# Reshaping a minibinder against a cyclase

The starting design was an 86-residue minibinder against a cyclase, or possibly one domain of it.

Target: MATFSATKTSEATVEHPSDLVWDVLTDPTAIARLTPMVRSITTSTGPDGDLWHWQLAKIDVLGKSFELGFTELMTYDPKTRITFRHSPVGTEHAGTDGPYDLLDVGTDSTHLRIELTVTVDLPFPRLARPAVEASMHGVLAAMGAGFGRSIEKELRARAARRR

Starting binder: DEEELIVLAAIIFFTIMVQFALDYAKDFDKDDYEELKKIYRRFKRALKSGDKISREIVEDYMKELIKVIKRIEKDDGFEFDFSDDD

Predicted structure:
């Protein structure tokens, strides 16, 4: 059992105001809908801030099924930065870290930067680290593929409700 | 031994990646969804055949999968980058 990690940075400008983007990114029900393979996100209040408890959908690997869960401590610099940090409850073999950065770049325009680090314990030797971490970048790509279309759809729905 | 571990890791990660891609595509793009289902079905049959799966075979499946993922990313409007600092 060894620990492996990979980081992916994603950026885009969306044609929506930053307060609307913030509302989506801080809504656990919305994020669970927008993220593939997520069954639910539930929340609680801990001593250091809000906790998001992620429960992934069942993942089938080589005839076995796994249901991963992990806990993230959320901290906020209002309307500019959302920071999530793995804050395990008991033993958790996976977690994520990173920020969302939001910058107003025009009247109804927000630059969004996402830096996502995934860390996972796997039964592979350190010798396999280059191959494992390269494959983890593939997983990050698969997790994030289509996020732009997903968040745009949510933003449009919320913008329509404001009218 | 080392080769066998690399192939096992590739099988595991392919299987994880295709499930994420399928979960996205089922709601957003029927053509990508059906293509991913075909790729995954062929891969599962290859695993069950009893024949030893070579590194080259798994890499070919991975290339097919990555092509679909990159197509989804291109249509998405987000620019993706991998950090060298891991």
């Amino acid at each position: 059992m060894a620990t492996f990690s990979a980081t992916k940075t994603s950026e885009a400008t969306v044609e929506h105001p930053s307060d609307l983007v913030w509302d989506v990114l801080t809504d656990p029900t919305a994020i669970a809908r927008l993220t593939p393979m997520v069954r639910s996100i539930t929340t609680s209040t801990g001593p250091d801030g809000d906790l998001w408890h992620w429960q992934l959908a069942k993942i089938d690997v080589l005839g076995k099924s796994f249901e991963l869960g992990f806990t993230e401590l959320m901290t906020y610099d209002p309307k500019t930065r959302i920071t999530f940090r793995h804050s395990p409850v008991g033993t958790e073999h996976a977690g994520t870290d990173g920020p969302y950065d939001l910058l107003d770049v025009g009247t109804d325009s927000t630059h969004l930067r996402i830096e996502l680090t995934v860390t996972v314990d796997l039964p592979f030797p350190r010798l396999a680290r280059p191959a494992v971490e390269a494959s983890m970048h593939g997983v990050l790509a698969a997790m994030g593929a289509g996020f732009g279309r997903s968040i745009e759809k949510e933003l449009r729905a919320r913008a329509a409700r404001r009218r | 031994d080392e080769e066998e571990l690399i192939v096992l890791a590739a099988i595991i990660f392919f299987t994880i990646m295709v499930q994420f891609a399928l979960d996205y595509a089922k709601d957003f793009d029927k053509d990508d969804y059906e293509e991913l289902k075909k790729i995954y079905r062929r891969f599962k049959r290859a695993l069950k055949s009893g024949d030893k799966i070579s590194r080259e075979i798994v890499e070919d499946y991975m290339k097919e999968l990555i092509k679909v993922i990159k197509r989804i990313e291109k249509d998405d409007g987000f620019e993706f980058d991998f950090s060298d600092d891991d």

The binder's helix 1 ran across the target's helix around Val132 to Met143 and reached the region of target Met37 and Val61. Helix 3 rested on target Ala141, Ala142 and Ala145, while the tail paired with the target strand from Thr7 to Glu11.

Every structure and binding verdict here came from computation, not measurement. Each mutant was built on the best design so far, the incumbent, and compared with it.

## Helix 1 and the loops

The first mutant was Y24G/E79N. Binder Tyr24 had packed on target Gly146 and hydrogen-bonded to Arg149, while binder Glu79 paired backbones with target Glu11. These swaps pushed predicted binding downward. The pose shifted: Gly24 made a backbone hydrogen bond with target Gly146, but Asn79 held no steady contact. Either swap could have been responsible.

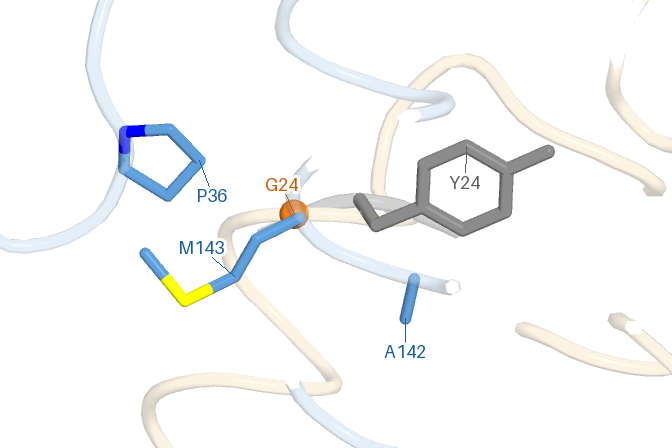
Y24G near target Pro36, Ala142 and Met143, with the old binder overlaid on the new pose (old side chain gray, new orange, target blue). Throughout, dashed lines are the polar contacts of just the one model drawn; the text goes by what most predictions agree on, which may be fewer bonds.

In F13L/D86N, binder Phe13 had lain against target Leu122, Val132, Ser135, Met136 and Val139, and binder Asp86 only grazed the target. Set against the incumbent, this was a weaker predicted binder. Leu13 kept just target Val132 and Ser135, while Asn86 remained peripheral. Leucine was probably too small to span this mostly hydrophobic patch.

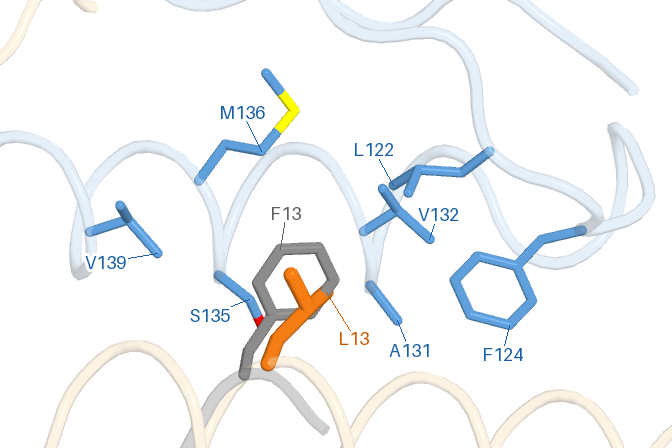
F13L among target Leu122, Val132, Ser135, Met136 and Val139.

F13L/D84F/D86N repeated those swaps and added one at binder Asp84, which had no steady contact. Were the binder to take on all three, the expected result would be a loss of binding. Leu13 again covered less surface, Phe84 found no partner, and the tail lost backbone bonds to target Thr9 and Glu11. The extra ring did not make up for the changes.

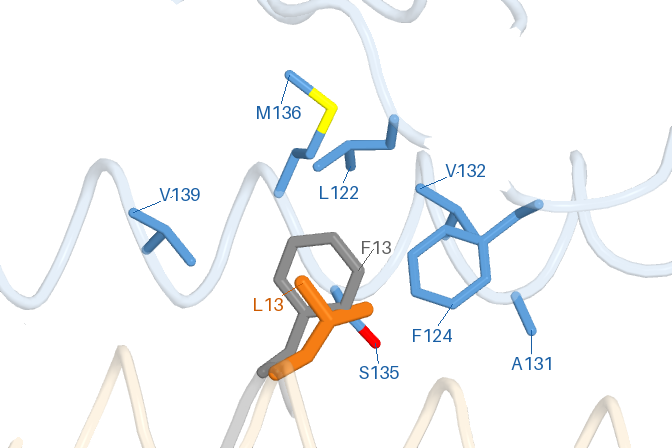
F13L beside target Phe124, Val132, Ser135 and Met136.

A9G/M17G/I72M changed binder Ala9, which sat on target Phe124; Met17, on target Gly138, Val139 and Ala142; and Ile72, on target Ala145. The mutant showed reduced binding in the model. Met72 retained its partner, but both glycines barely reached theirs. Glycine removes packing surface and tends to destabilize helices, so those two swaps were the likelier cause.

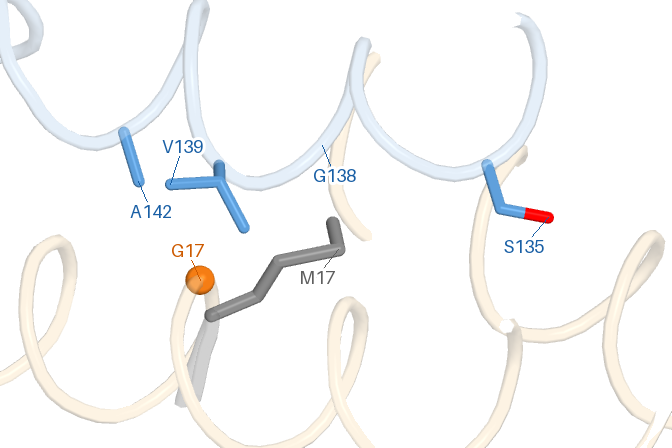
M17G facing target Ser135, Gly138, Val139 and Ala142.

F13L/D76S/F78I combined the Phe13 swap with two in a loop. Binder Asp76 had hydrogen-bonded to the backbone of target Gly148 and Arg149, and binder Phe78 had nestled among target residues including Ala12, Leu112 and Phe147. Predicted affinity fell sharply. Ser76 lost those bonds, Ile78 packed only on target Gly148, and Leu13 again covered less. Loosening several anchors together probably explained the size of the drop.

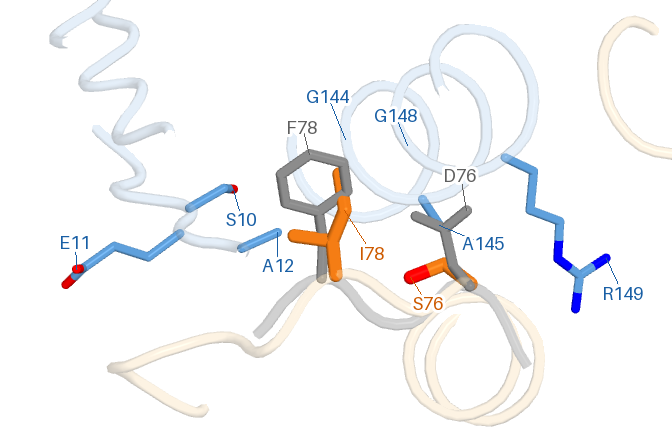
F78I and D76S near target Ser10, Glu11, Ala12, Gly148 and Arg149.

A9R/F28Y replaced binder Ala9, against target Phe124, and binder Phe28, against target Ser150 and Lys153. The pair drove predicted binding far downward. The binder adopted a different pose, with Arg9 on target Pro123 and Tyr28 on target Arg149. A long, charged side chain may not have fitted where alanine met an aromatic ring, though neither swap was tested alone.

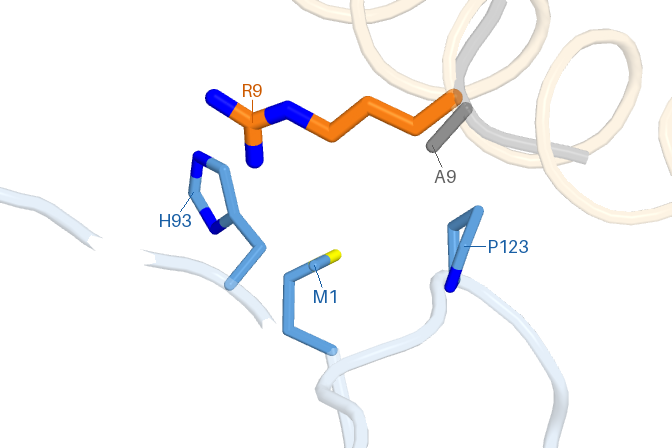
A9R with target Met1, His93 and Pro123, the old binder overlaid on the new pose.

## Around target Met37, Arg149 and the paired strand

Y24G/E59R/D84F removed binder Tyr24 from target Gly146 and Arg149, and changed binder Glu59 and Asp84, neither a steady contact. Compared with the incumbent, it was a stronger predicted binder, and all three swaps were carried forward. Gly24 hardly touched the target, and Arg59 and Phe84 made no lasting contact. Elsewhere, binder Ile12, Phe20 and Phe28 gained target Phe124, Val139 and Arg149, respectively. The swapped residues' own contacts did not explain the gain, and both Y24G and D84F had appeared in weaker mutants.

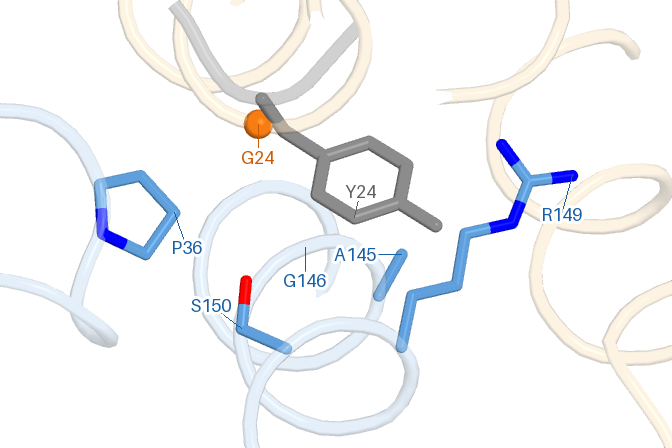
Y24G near target Pro36, Gly146, Arg149 and Ser150.

In F20V/E73Q, binder Phe20 had bridged target Pro36, Met37, Val139 and Met143, and binder Glu73 had leaned on target Ala145. Adopting these swaps would be expected to weaken binding. Gln73 kept its contact. Val20 picked up target Ala142 but lost Pro36 and Val139, and binder Gln19 stopped packing on target Met37 and Asp60. Valine probably underfilled this hydrophobic site.

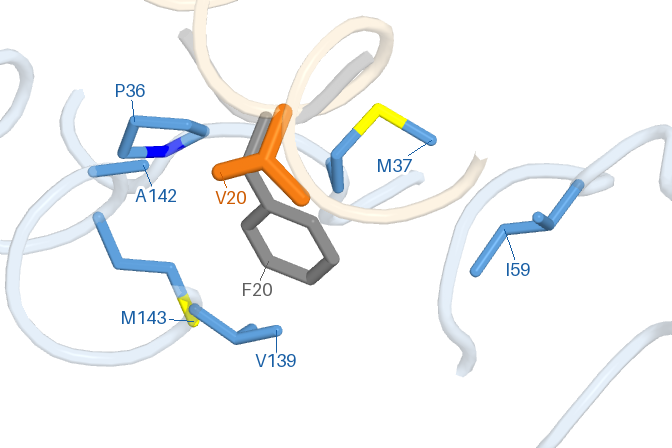
F20V among target Pro36, Met37, Val139, Ala142 and Met143.

F28D/F80L altered binder Phe28, on target Arg149, Ser150 and Lys153, and binder Phe80, on target Ser10, Leu112, Ile114 and Gly148. The mutant showed essentially unchanged predicted binding, and the incumbent stayed. Asp28 formed a salt bridge with target Lys153, while Leu80 moved to target Ala141. The new charge pair may have offset lost packing and the loss of binder Asp32's salt bridge with target Arg149.

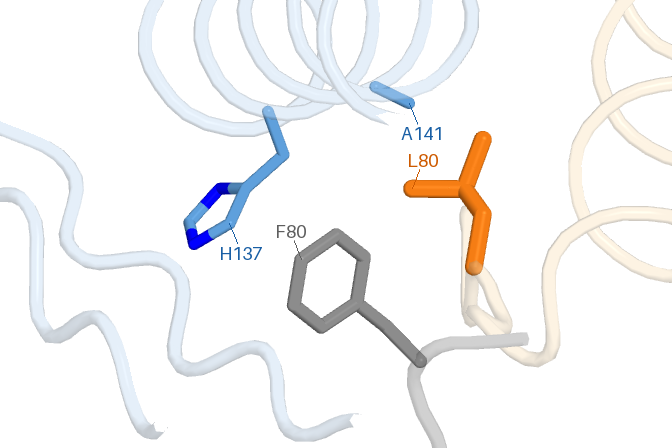
F80L near target His137 and Ala141, the old binder overlaid on the new pose.

M17H/D23W/F82D involved binder Met17, on target Gly138 and Val139; Asp23, hydrogen-bonded to the backbone of target Met37; and Phe82, on target Lys8 and Ala141. Computed affinity decreased. In a shifted pose, His17 hydrogen-bonded to target Ser135, Trp23 packed on target Pro36, Met143, Gly146 and Phe147, and Asp82 lost steady contact. The added surface apparently did not repay the lost backbone bond and tail packing.

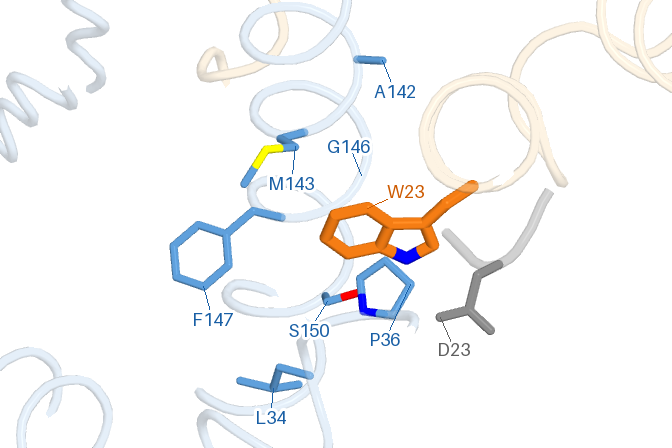
D23W beside target Pro36, Met143, Gly146 and Phe147.

M17R/F20R/E79A put arginines at binder Met17 and Phe20, which shared target Val139, and trimmed binder Glu79, which brushed target Glu11 and Ala12. Together they sent predicted binding steeply downward. No reliable pose emerged. Two positive charges in a hydrophobic contact were the likely problem, since burying them means stripping away their water.

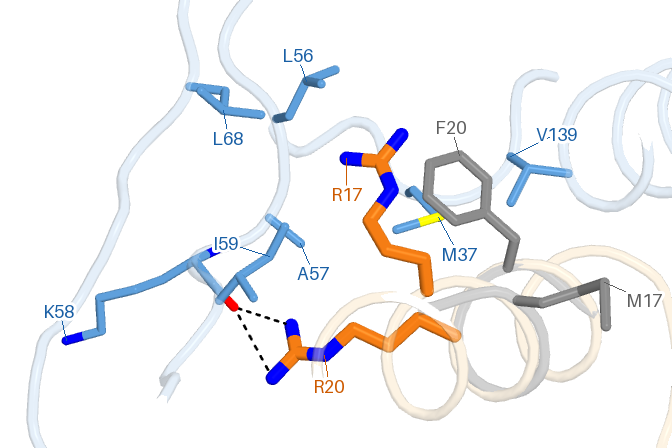
F20R and M17R with target Met37, Lys58, Ile59 and Val139.

E2P/D75H/F82H changed binder Glu2, on target Leu127; Asp75, without a steady partner; and Phe82, on target Lys8 and Ala141. Against the incumbent, this was a much weaker predicted binder. The pose moved, Pro2 and His75 made no stable contact, and His82 only skimmed target Glu11. Losing a grip at both ends of the chain may have unseated the binder.

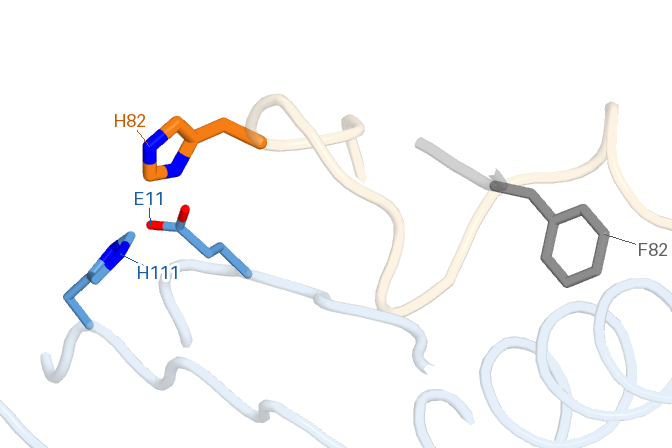
F82H near target Glu11 and His111, the old binder overlaid on the new pose.

## The flanks of helices 1 and 3

In T15L/I72M, binder Thr15 had barely reached target Asp60 and Val61, while binder Ile72 packed on target Ala145 and Arg149. Taking on these swaps would, by the prediction, improve binding, and both joined the incumbent. Leu15 packed on target Val61 and Leu62. Met72 kept the old contacts and added a hydrogen bond from its backbone to target Arg149. Leucine plausibly suited the hydrophobic neighbours better than small, polar threonine, but the credit could not be divided.

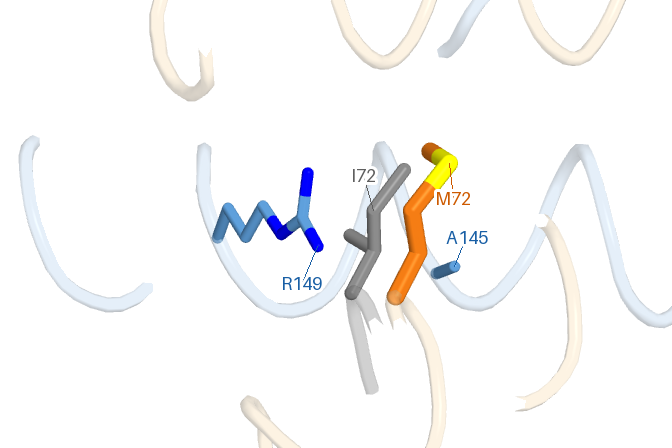
I72M against target Ala145 and Arg149.

F20Y/A25E/M72D altered binder Phe20, on target Met37, Val139 and Met143; Ala25, just touching target Arg149; and Met72, on target Ala145 and Arg149. The mutant showed greatly reduced predicted binding. Its pose was too uncertain to assign contacts. A hydroxyl at position 20 and a carboxylate at 72 may both have been costly to bury, despite the nearby arginine.

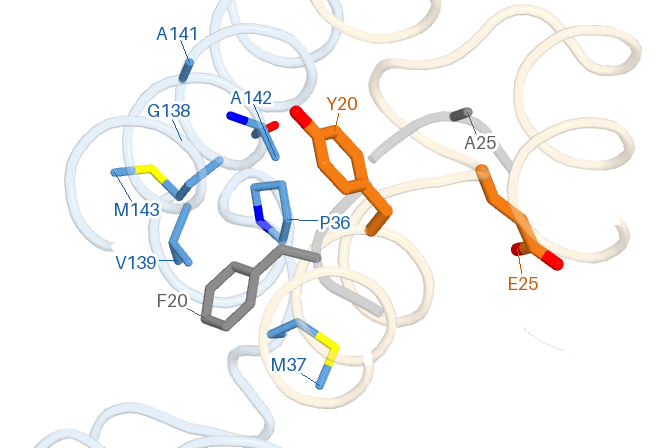
F20Y and A25E near target Met37, Val139, Ala142 and Met143, the mutant overlaid on the earlier pose.

E2D/A21F/D76E changed binder Glu2, on target Leu127; Ala21, grazing target Ala142; and Asp76, on target Arg149. Modelled affinity dropped markedly. Asp2 kept its partner and Phe21 packed on target Ala142, but Glu76 lost contact. Binder Leu15 and Ile69 also lost target Val61 and Ala141, respectively, suggesting that the bulky ring wedged the surfaces apart.

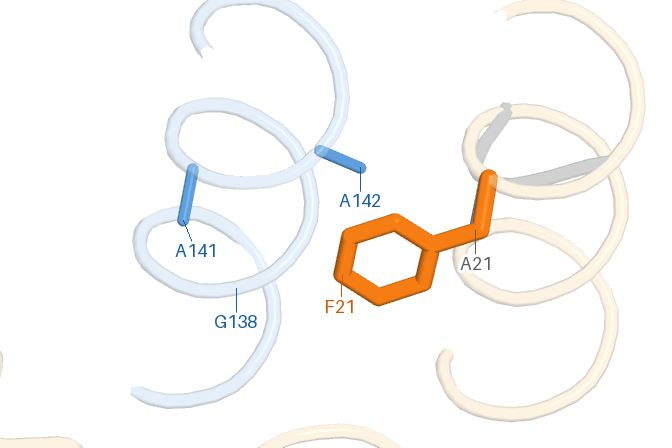
A21F facing target Gly138, Ala141 and Ala142.

I69D/F80D placed aspartates at binder Ile69, which covered target Ala141 and Ala142, and binder Phe80, which had no steady contact in this incumbent. They pushed predicted binding far downward. The model found no dependable pose. Alanines offer a carboxylate no polar side chain to pair with, making I69D the natural suspect, though it was not isolated.

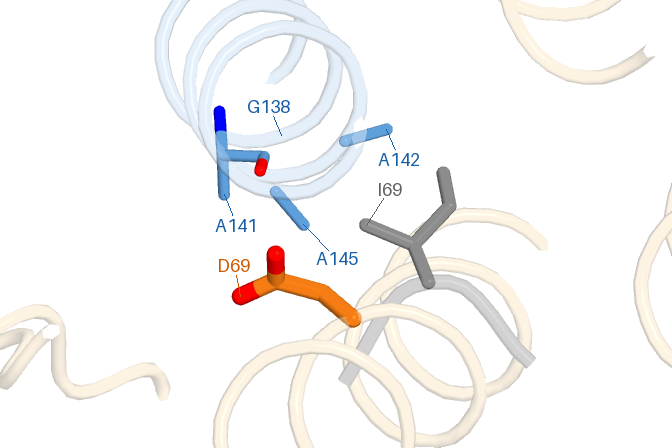
I69D near target Gly138, Ala141, Ala142 and Ala145.

## The rim and the tail

E2M/D29V replaced binder Glu2, on target Leu127, and binder Asp29, which lightly touched target Arg149. Relative to the incumbent, this was a far weaker predicted binder. It had no trustworthy pose, and the modest original contacts did not explain so large a loss.

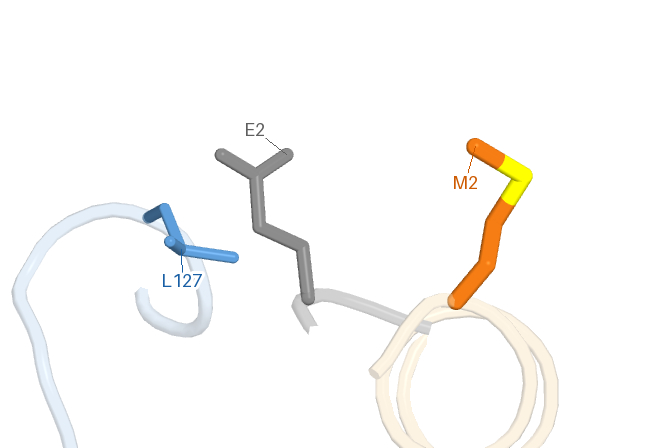
E2M beside target Leu127, the mutant overlaid on the earlier pose.

M62E/F78I/F82I changed binder Met62, which grazed target Ser135; Phe78, now on target Ala12 and Gly148; and Phe82, now without a steady partner. Making these swaps would be expected to improve binding, and all three were kept. Glu62 had no steady contact. Ile78 packed on target Val14 and Glu152 and paired backbones with Gly148, while Ile82 met target Lys8. Binder Phe80 regained target Leu112, and binder Asp81 bonded to the backbone of target Glu11. The tail seemed better seated, perhaps helped by isoleucine's preference for extended backbones. F78I had also appeared in a much weaker mutant, so its value probably depended on context.

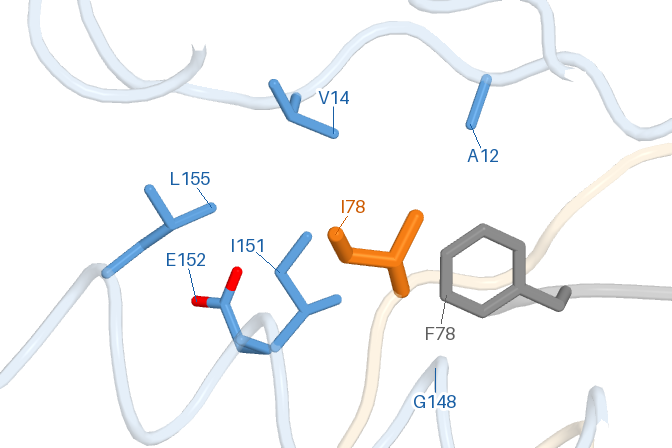
F78I near target Val14, Gly148 and Glu152, the old binder overlaid on the new pose.

## What the target wanted

The best design carried T15L/Y24G/E59R/M62E/I72M/F78I/F82I/D84F. It had a confidently modelled interface and was predicted to bind far better than the start.

Final binder: DEEELIVLAAIIFFLIMVQFALDGAKDFDKDDYEELKKIYRRFKRALKSGDKISREIVRDYEKELIKVIKRMEKDDGIEFDISFDD

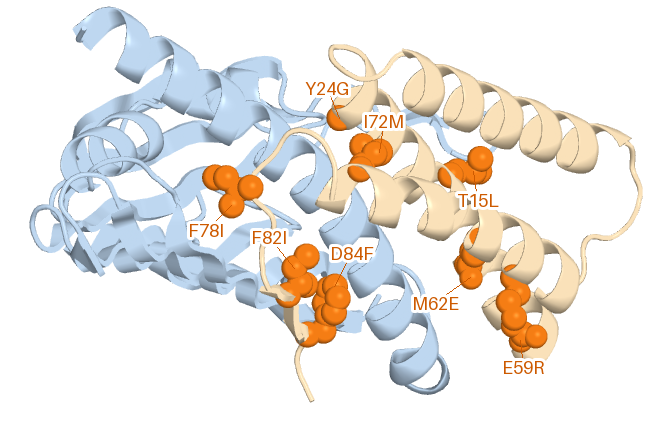
The final complex, with the target pale blue, the binder pale orange and side chains that differ from the start as orange spheres.

The predictions favored a hydrophobic face on binder helix 1: Phe13 against target Leu122, Val132 and Met136, Met17 on target Val139, Phe20 between target Met37 and Met143, and Leu15 on target Val61 and Leu62. Alanine was preferred at binder positions 9 and 21. Beside this face, binder Gln19 and Asp23 hydrogen-bonded to the backbone of target Asp60 and Met37, respectively.

On helix 3, they favored nonpolar binder Ile69 and Met72 over the target's alanine patch, with binder Asp32 from helix 2 nearby to pair with target Arg149. The tail did best with hydrophobic side chains at binder positions 78, 80, 82 and 84, and with Asp81, Ser83 and Asp85 pairing backbones along the target strand.

Mutants that shrank binder Phe13 or Phe20, put charge at binder positions 9, 17, 20, 69 or 72, or replaced binder Glu2 or Asp76 were all predicted to bind more weakly. Since every mutant combined swaps, these were patterns to avoid rather than proven effects of single residues.